Interviewer: One aspartate catches the eye on this target: it sits in a loop just after an asparagine and a glycine, and its negative charge invites a positive partner. The target is the BppU N-terminal domain-containing protein, and the binder is an 88-residue minibinder. These are the sequences.
Target: MATKANLVIDQGTTFSTDLALTDENGDAINLSGYTANSQIRKWYTSTNAAASFTSLINVSSGVISLTLSANQTSNLSSGRYVYDVEIDNGTTISRIVEGIVTVTPQVTR
Starting binder: DHSLSLIQIMIFKDENGNDELEALDIDLYRRGNVYYMEIENDDFEGLLTYDMNTGKIEYDPKFNVPKRFVRGAKRRFLFFIKMYEESQ

Backbone model:
Amino acid sequence: MATKANLVIDQGTTFSTDLALTDENGDAINLSGYTANSQIRKWYTSTNAAASFTSLINVSSGVISLTLSANQTSNLSSGRYVYDVEIDNGTTISRIVEGIVTVTPQVTR
Amino acid sequence: DHSLSLIQIMIFKDENGNDELEALDIDLYRRGNVYYMEIENDDFEGLLTYDMNTGKIEYDPKFNVPKRFVRGAKRRFLFFIKMYEESQ
């Protein structure tokens, strides 16, 4: 079952966040053979994603890095969105995180 | 002089063997000779410090992070300190 974590993205900036997956002892989860996918949408049922994260898995550290370029965040209108993160080992797709993305409006241009 | 922010997703097993996930917002940083780890989510918050001069980890008096998360969070703290020291 996914856990909830909310994100704040400053419009027009490069955004990056790391998800460190660990067991209860703090040891990294083995993500060998996994891929990750994550999208931002205005609504859960929106036909189109507002943005798709670039996701990279560092297997040795159990970390998934989610990034958006400054160009991608500049094209996101300010406001509230939903997102999730799925991992896929080729057999099972698991949703590990879901939440709200808040895009704050850009002032300097 | 640098900081690191991340989300630690801890995976627990319940009585039936099913995964339960809990997200922790983690902020790690150094100020002078002291390392800091701030932990928070919707339900609790805490601050740990590591003094390089004494080698001791101390907990803020208002620390209310449940015990089941503490071991994993503390290991992440020590991992960060090791990585930062090795990059210097």
């Amino acid at each position: 079952m996914a856990t909830k974590a909310n994100l704040v993205i400053d419009q027009g900036t490069t955004f990056s966040t790391d998800l460190a997956l660990t067991d209860e002892n703090g040891d990294a989860i083995n993500l060998s053979g996994y891929t990750a996918n994550s999208q931002i949408r205005k609504w859960y049922t929106s036909t189109n994603a507002a943005a798709s994260f670039t996701s990279l898995i560092n297997v040795s550290s159990g970390v998934i890095s989610l990034t958006l370029s400054a160009n991608q965040t500049s094209n996101l209108s300010s406001g509230r969105y939903v997102y999730d993160v799925e991992i896929d080992n080729g057999t099972t797709i698991s949703r590990i995180v879901e939440g709200i993305v808040t895009v704050t409006p850009q002032v300097t241009r | 002089d640098h900081s690191l922010s991340l989300i630690q997703i801890m995976i627990f097993k319940d009585e039936n063997g099913n995964d339960e996930l809990e997200a922790l917002d983690i902020d790690l940083y150094r100020r002078g000779n002291v390392y800091y780890m701030e932990i928070e989510n919707d339900d609790f918050e805490g601050l740990l410090t590591y003094d390089m001069n004494t080698g001791k980890i101390e907990y803020d008096p208002k620390f209310n992070v449940p015990k089941r998360f503490v071991r994993g969070a503390k290991r992440r703290f020590l991992f960060f300190i090791k990585m930062y020291e090795e990059s210097q």
Which residue is that aspartate, and how does the binder meet it?

Designer: It is the target's D27. On the binder's helix, R75 forms a salt bridge with it and also reaches the backbone of the target's N25. The rest of the contact is mostly strand against strand: I7, I9 and I11 of the binder's first strand share backbone hydrogen bonds with the target's stretch from D18 to E24. The binder's second strand adds L21, which rests on the target's T3 and I96. Every effect described here rests on how a structure prediction model scores the interface, so structures and outcomes alike are computed, not measured.

Interviewer: Start with K13M, near the end of the first strand. What happens when that lysine becomes methionine?

Designer: The predicted effect is strongly negative, and the template stays as it is. K13 only grazes the target's E24, and M13 has no lasting contact. L6 also loses its packing on the target's D18, and Q8 its hydrogen bond to T22. Losing a positive charge near an acidic residue may contribute, though so slight a contact hardly explains the size of the drop.

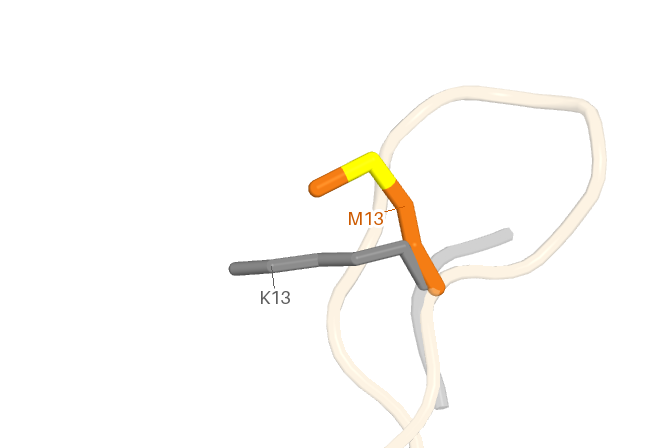
Close-up of K13M, old side chain in gray and new one in orange; no target residue is close enough to be drawn in blue. In every panel, a dashed line is a polar contact in that particular model; the discussion ignores those that don't recur across predictions.

Interviewer: The next mutant trims two residues in the middle of that strand, I7V plus I9A. How does it fare?

Designer: It is a far poorer predicted binder, so the template is unchanged. I7 packs on the target's A5 and L19, while I9 covers L19, L21 and V97, and both pair with the target's strand through their backbones. In the mutant, the model finds no placement it trusts. Less greasy surface in the center is a likely reason, but the pair doesn't show which replacement matters more.

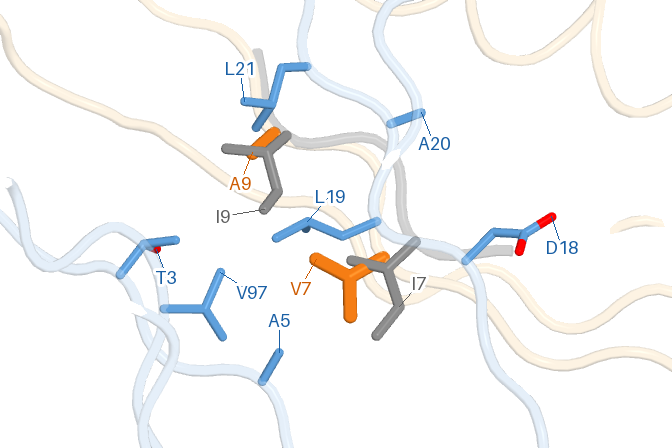
Close-up of I7V and I9A, with the target's A5, L19, L21 and V97 among the residues drawn.

Interviewer: Now the helix residue facing D27. What does R75K do, given that both side chains are positive?

Designer: The predicted effect is positive, and K75 joins the template. The salt bridge with the target's D27 remains. The hydrogen bond to the backbone of N25 goes, and K75 packs on G26 instead. Perhaps the slimmer lysine suits this small loop better while keeping the charge that D27 calls for.

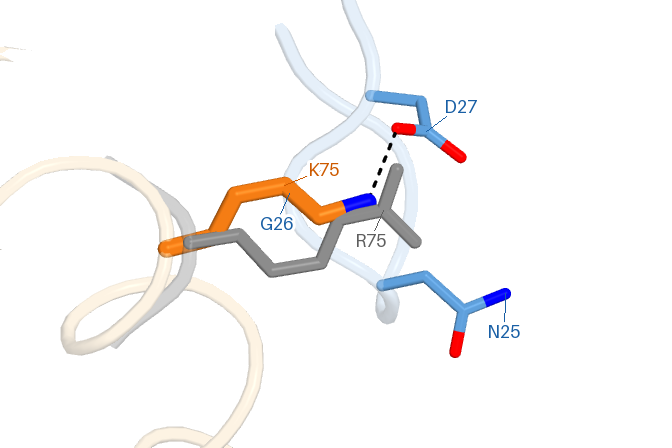
Close-up of R75K beside the target's N25, G26 and D27.

Interviewer: One turn earlier on the helix is R71. What if it also becomes lysine, with I26A added on the second strand?

Designer: This mutant is a better predicted binder and becomes the template. R71 hydrogen-bonds to the target's N25, whereas K71 packs against it. Position 26 has no lasting target contact before or after. Elsewhere, K75 regains its bond to the backbone of N25, and R76 now bonds to T22 and to the backbone of the target's L21. Those new polar contacts may help, but the credit can't be divided between the two replacements.

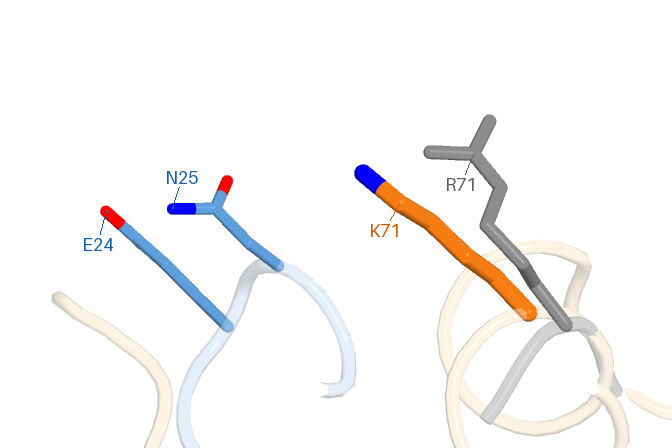
Close-up of R71K with the target's E24 and N25.

Interviewer: Take Q8Y plus R76H, one on the first strand and one on the helix. Does the interface accept two ring-bearing side chains?

Designer: No, the predicted effect is strongly negative, and the template holds. Q8 packs on the target's T22 and hydrogen-bonds to it; Y8 sits on A20 instead. R76 bonds to T22 and to the backbones of L21 and S61, but H76 keeps only the S61 bond and some packing on T22. The mutant gives up polar contacts around T22, a plausible reason, with the blame unassigned between the two.

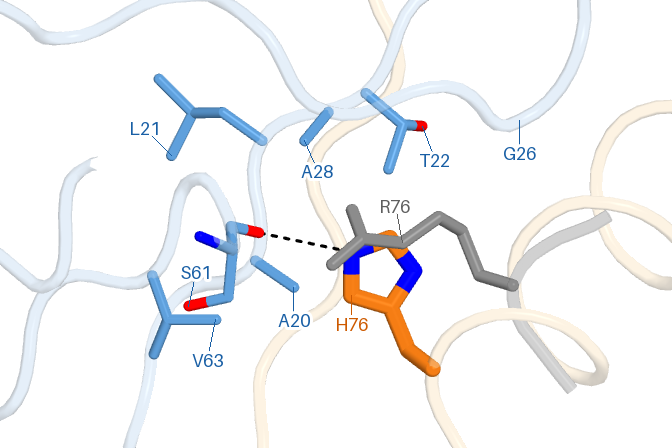
Close-up of R76H with the target's L21, T22, A28 and S61 among the residues drawn.

Interviewer: And a smaller ring at the same strand position, Q8H, together with G72A on the helix?

Designer: Here the predicted effect is positive, and both replacements enter the template. H8 keeps the hydrogen bond to the target's T22 and packs on A20 as well as T22. A72, like G72, makes only fleeting contact with G26, now with a touch of T22. K71 loses its packing on N25. A side chain that is both polar and flat may serve this spot well, although G72A could share the credit.

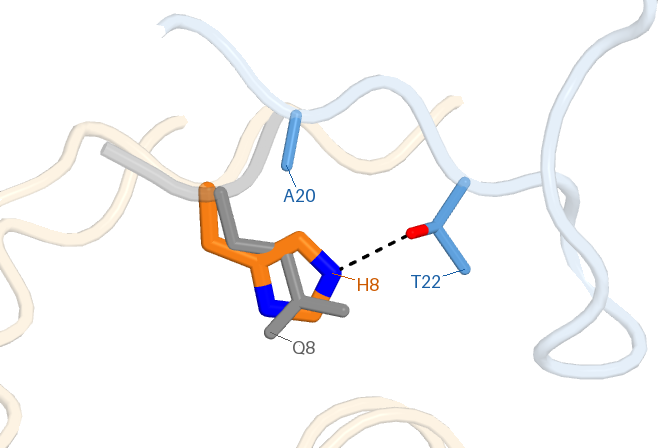
Close-up of Q8H with the target's A20 and T22.

Interviewer: I7V returns on this template, now with L21K on the second strand. What changes?

Designer: Very little: the predicted effect is neutral, and the template stays. V7 keeps all of I7's contacts, with A5, L19 and the backbones of D18 and A20. K21 still packs on the target's T3 and I96, but trades a backbone bond to T3 for a side-chain bond to the backbone of M1. Valine is greasy like isoleucine, which probably explains why position 7 copes.

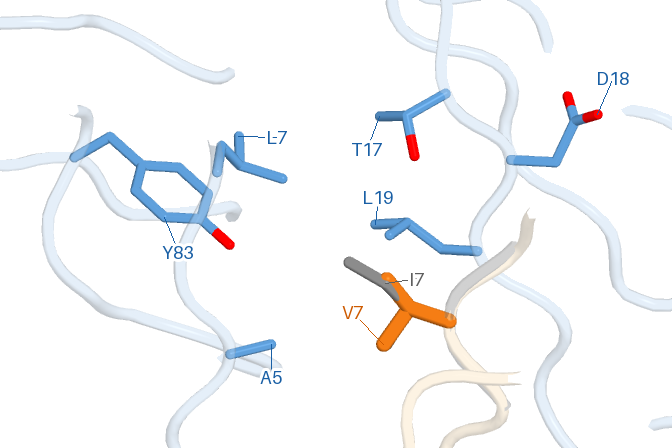
Close-up of I7V with the target's A5, D18 and L19 among the residues drawn.

Interviewer: R76 has many contacts in this template. What if R76A removes them, alongside S5N?

Designer: The mutant is predicted to bind about as well as the template, which is kept. R76 touches the target's T22, A28 and the backbones of L21 and S61; A76 merely brushes G26. Position 5 has no lasting contact either way. K71 regains its hold on N25 and K75 packs on D27, which may offset the loss, even though K75 gives up its bond to N25 and K13 its contacts with E24.

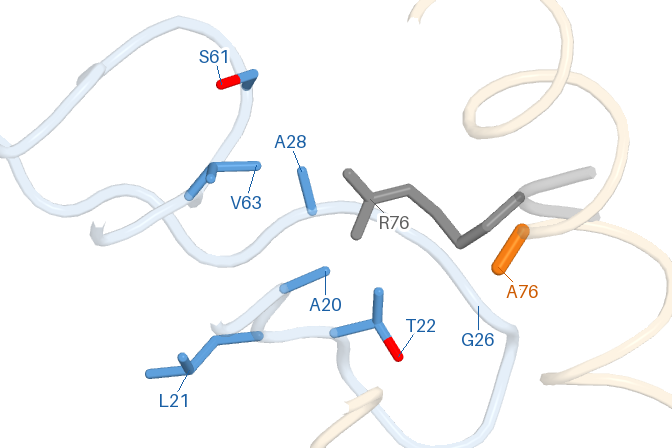
Close-up of R76A with the target's L21, T22, A28 and S61 among the residues drawn.

Interviewer: What about gentle swaps among greasy residues, I11V plus L21I?

Designer: There is no real change in the prediction, so neither is adopted. V11 retains the backbone pairing with the target's T22 and E24 and the packing on I29. I21 still rests on T3 and I96 but loses the backbone bond to T3, while I9 gains contact with I96. Similar size and greasiness would account for the even result.

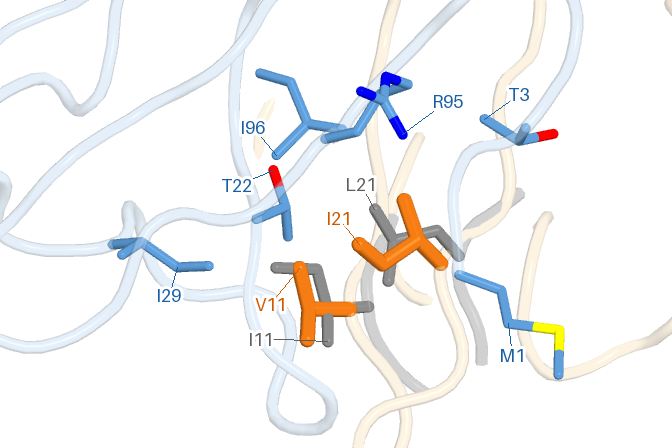
Close-up of I11V and L21I with the target's T3, T22, I29 and I96 among the residues drawn.

Interviewer: F79 lies further along the helix. How does F79D, a large ring exchanged for a charge, turn out?

Designer: The outcome is level with the template, which remains in place. F79 packs on the target's S61 and V63, and D79 has no lasting contact at all. From the contacts alone one would expect a cost, and they don't explain why none is predicted.

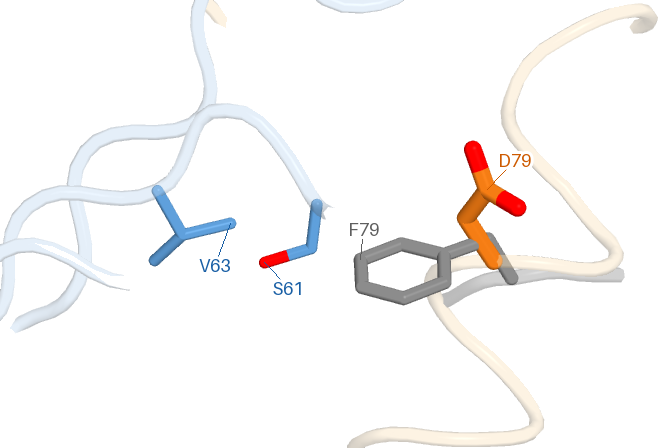
Close-up of F79D with the target's S61 and V63.

Interviewer: L6 rests on D18, an acidic residue. Does L6K benefit from the opposite charge?

Designer: It doesn't; it is a far poorer predicted binder, and L6 stays. K6 does pair with the target's D18, but through its backbone, and it also bonds to T17. The whole pose shifts: I7 leaves A5 and L19 for D18, and H8 moves onto L19. Swapping a greasy side chain for a charged one seems to unsettle how the strand lies.

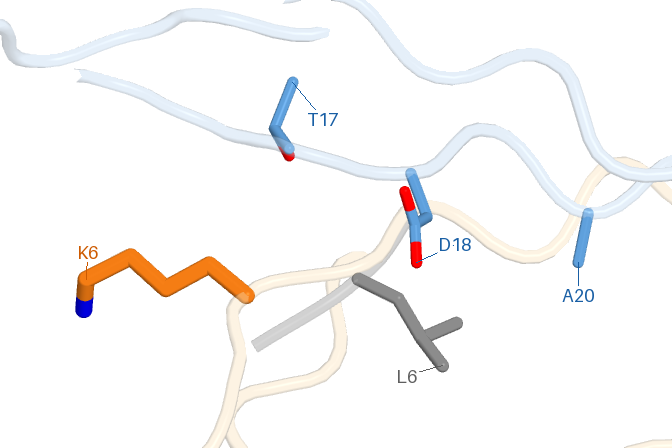
Close-up of L6K with the target's T17, D18 and A20.

Interviewer: Try I7L, then, with E22K on the second strand.

Designer: The predicted effect is neutral, and the template carries on. L7 keeps the contacts of I7 and adds packing on the target's V97. K22 grazes T3 just as E22 does, and K13 loses its backbone bond to E24. Leucine matches isoleucine in size and greasiness, so a level result at position 7 is unsurprising.

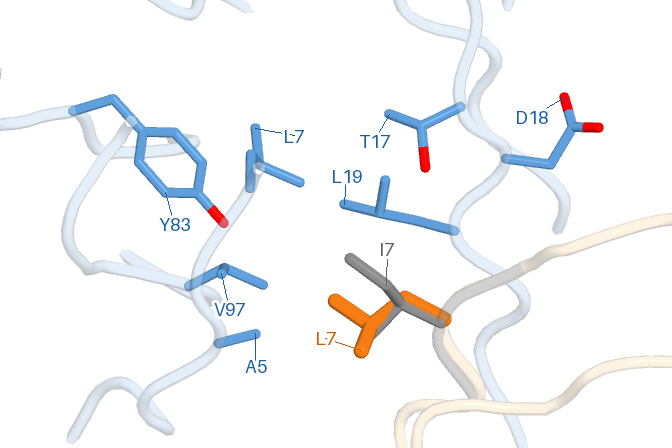
Close-up of I7L with the target's A5, D18, L19 and V97 among the residues drawn.

Interviewer: And I7P plus I9M, which puts a proline in the paired strand?

Designer: The predicted effect is strongly negative, and the template is retained. The model again fails to settle on a believable placement, so the contacts of I7 and I9 with the target's strand can't be counted on. Proline fits poorly into a paired strand, a likely cause, but I9M may add to the harm.

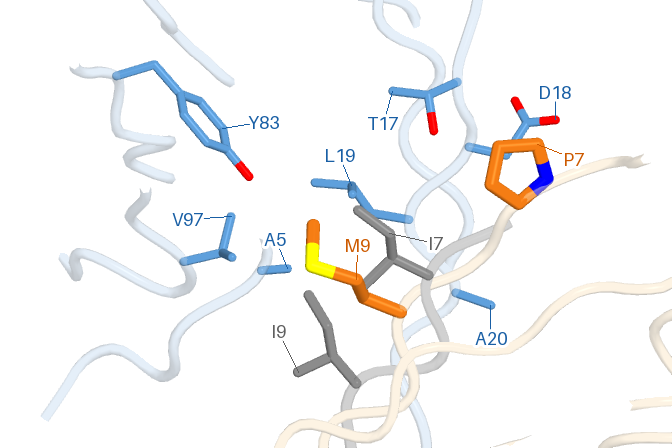
Close-up of I7P and I9M, the mutant laid onto the earlier design's pose, with the target's A5, D18, L19 and V97 among the residues drawn.

Interviewer: Position 21 comes up again with L21F, this time with L4V. Is there room for the ring?

Designer: Apparently so, since the mutant matches the template in the prediction, though it doesn't replace it. F21 packs on the target's S94 and I96 and pairs with the backbone of M1, giving up T3. Position 4 has no lasting contact in either version. I9 gains I96, while K13 loses its packing on E24. The new greasy contact probably balances the old one.

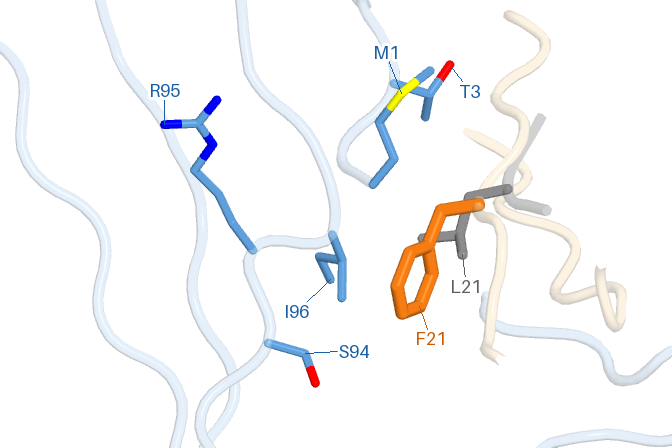
Close-up of L21F with the target's M1, T3, S94 and I96 among the residues drawn.

Interviewer: What does E22R do by itself?

Designer: Nothing notable: the predicted effect is neutral, and E22 stays. Both side chains only skim the target's T3, and K13 loses its packing on E24. With so little contact at position 22, reversing the charge probably has little to act on.

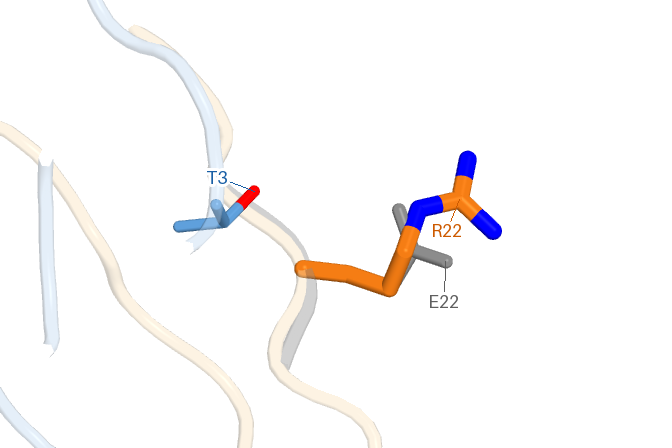
Close-up of E22R with the target's T3.

Interviewer: Next, H8A plus E22N. Is the histidine needed?

Designer: Not by this prediction, which puts the mutant on a par with the template; the template is kept. H8 packs on the target's A20 and T22 and bonds to T22, while A8 only grazes A20. N22 still skims T3. M10 now packs on T22 and K75 on N25, which may make up for the loss, though K13 lets go of E24.

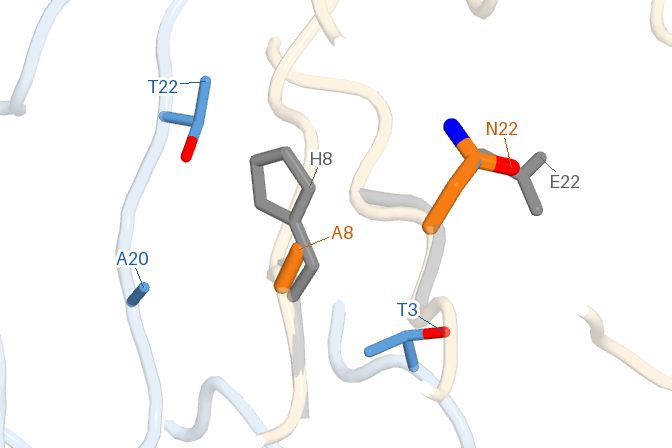
Close-up of H8A and E22N with the target's T3, A20 and T22.

Interviewer: And I7N with I9L, one polar and one greasy replacement?

Designer: It is a much poorer predicted binder, and the template stands. Both residues keep their backbone bonds to the target's strand. N7 still packs on L19 but loses A5; L9 trades L19 for V97. A23 also loses T3, and K75 its bond to N25. A polar side chain on a greasy patch is a reasonable suspect, but I9L isn't cleared.

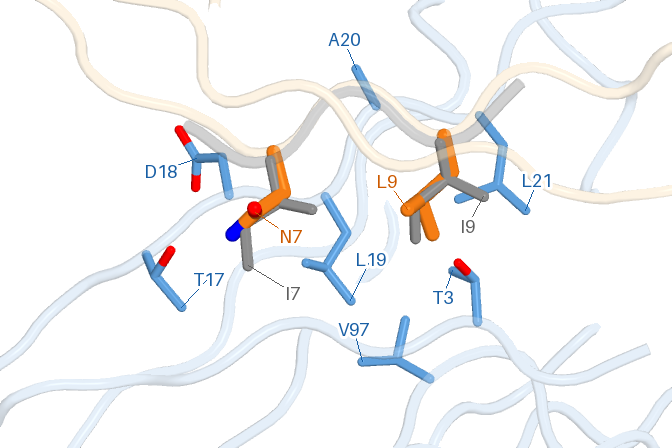
Close-up of I7N and I9L with the target's D18, L19, L21 and V97 among the residues drawn.

Interviewer: Where does that leave the design?

Designer: The best is the mutant that brought in Q8H and G72A, on top of R75K, I26A and R71K. It is a far better predicted binder than the starting design.
Final binder: DHSLSLIHIMIFKDENGNDELEALDADLYRRGNVYYMEIENDDFEGLLTYDMNTGKIEYDPKFNVPKRFVKAAKKRFLFFIKMYEESQ

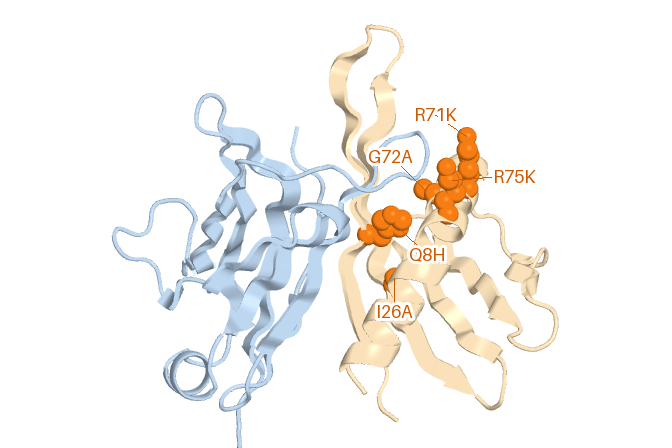
The whole final complex, target in pale blue and binder in pale orange, with the side chains that differ from the start as orange spheres.

Interviewer: So what does this target want from a binder?

Designer: The predictions favor a greasy first strand paired with the target's D18 to E24. Position 7 takes isoleucine, valine or leucine, while the mutants with asparagine or proline there do badly. Position 9 favors isoleucine: alanine, methionine and leucine all appear in much poorer mutants, though always beside a change at 7. L6 should stay greasy, since lysine alone is costly. Keeping K13 is also favored, although its contact with E24 comes and goes without harm in other mutants.

On the helix, the loop around D27 favors a positive side chain at 75, with lysine preferred over arginine. Lysine at 71 fits too, but its benefit isn't separated from that of I26A. At position 8, histidine is a sound choice and alanine is tolerated; tyrosine is best avoided, with some doubt because R76H came with it.

Other positions leave more freedom. Position 21 accepts leucine, isoleucine, phenylalanine or lysine, and 22 accepts either charge or asparagine. R76 and F79 touch the target, yet the mutants that remove those contacts hold level. A visible contact, then, isn't always one the predicted binding depends on.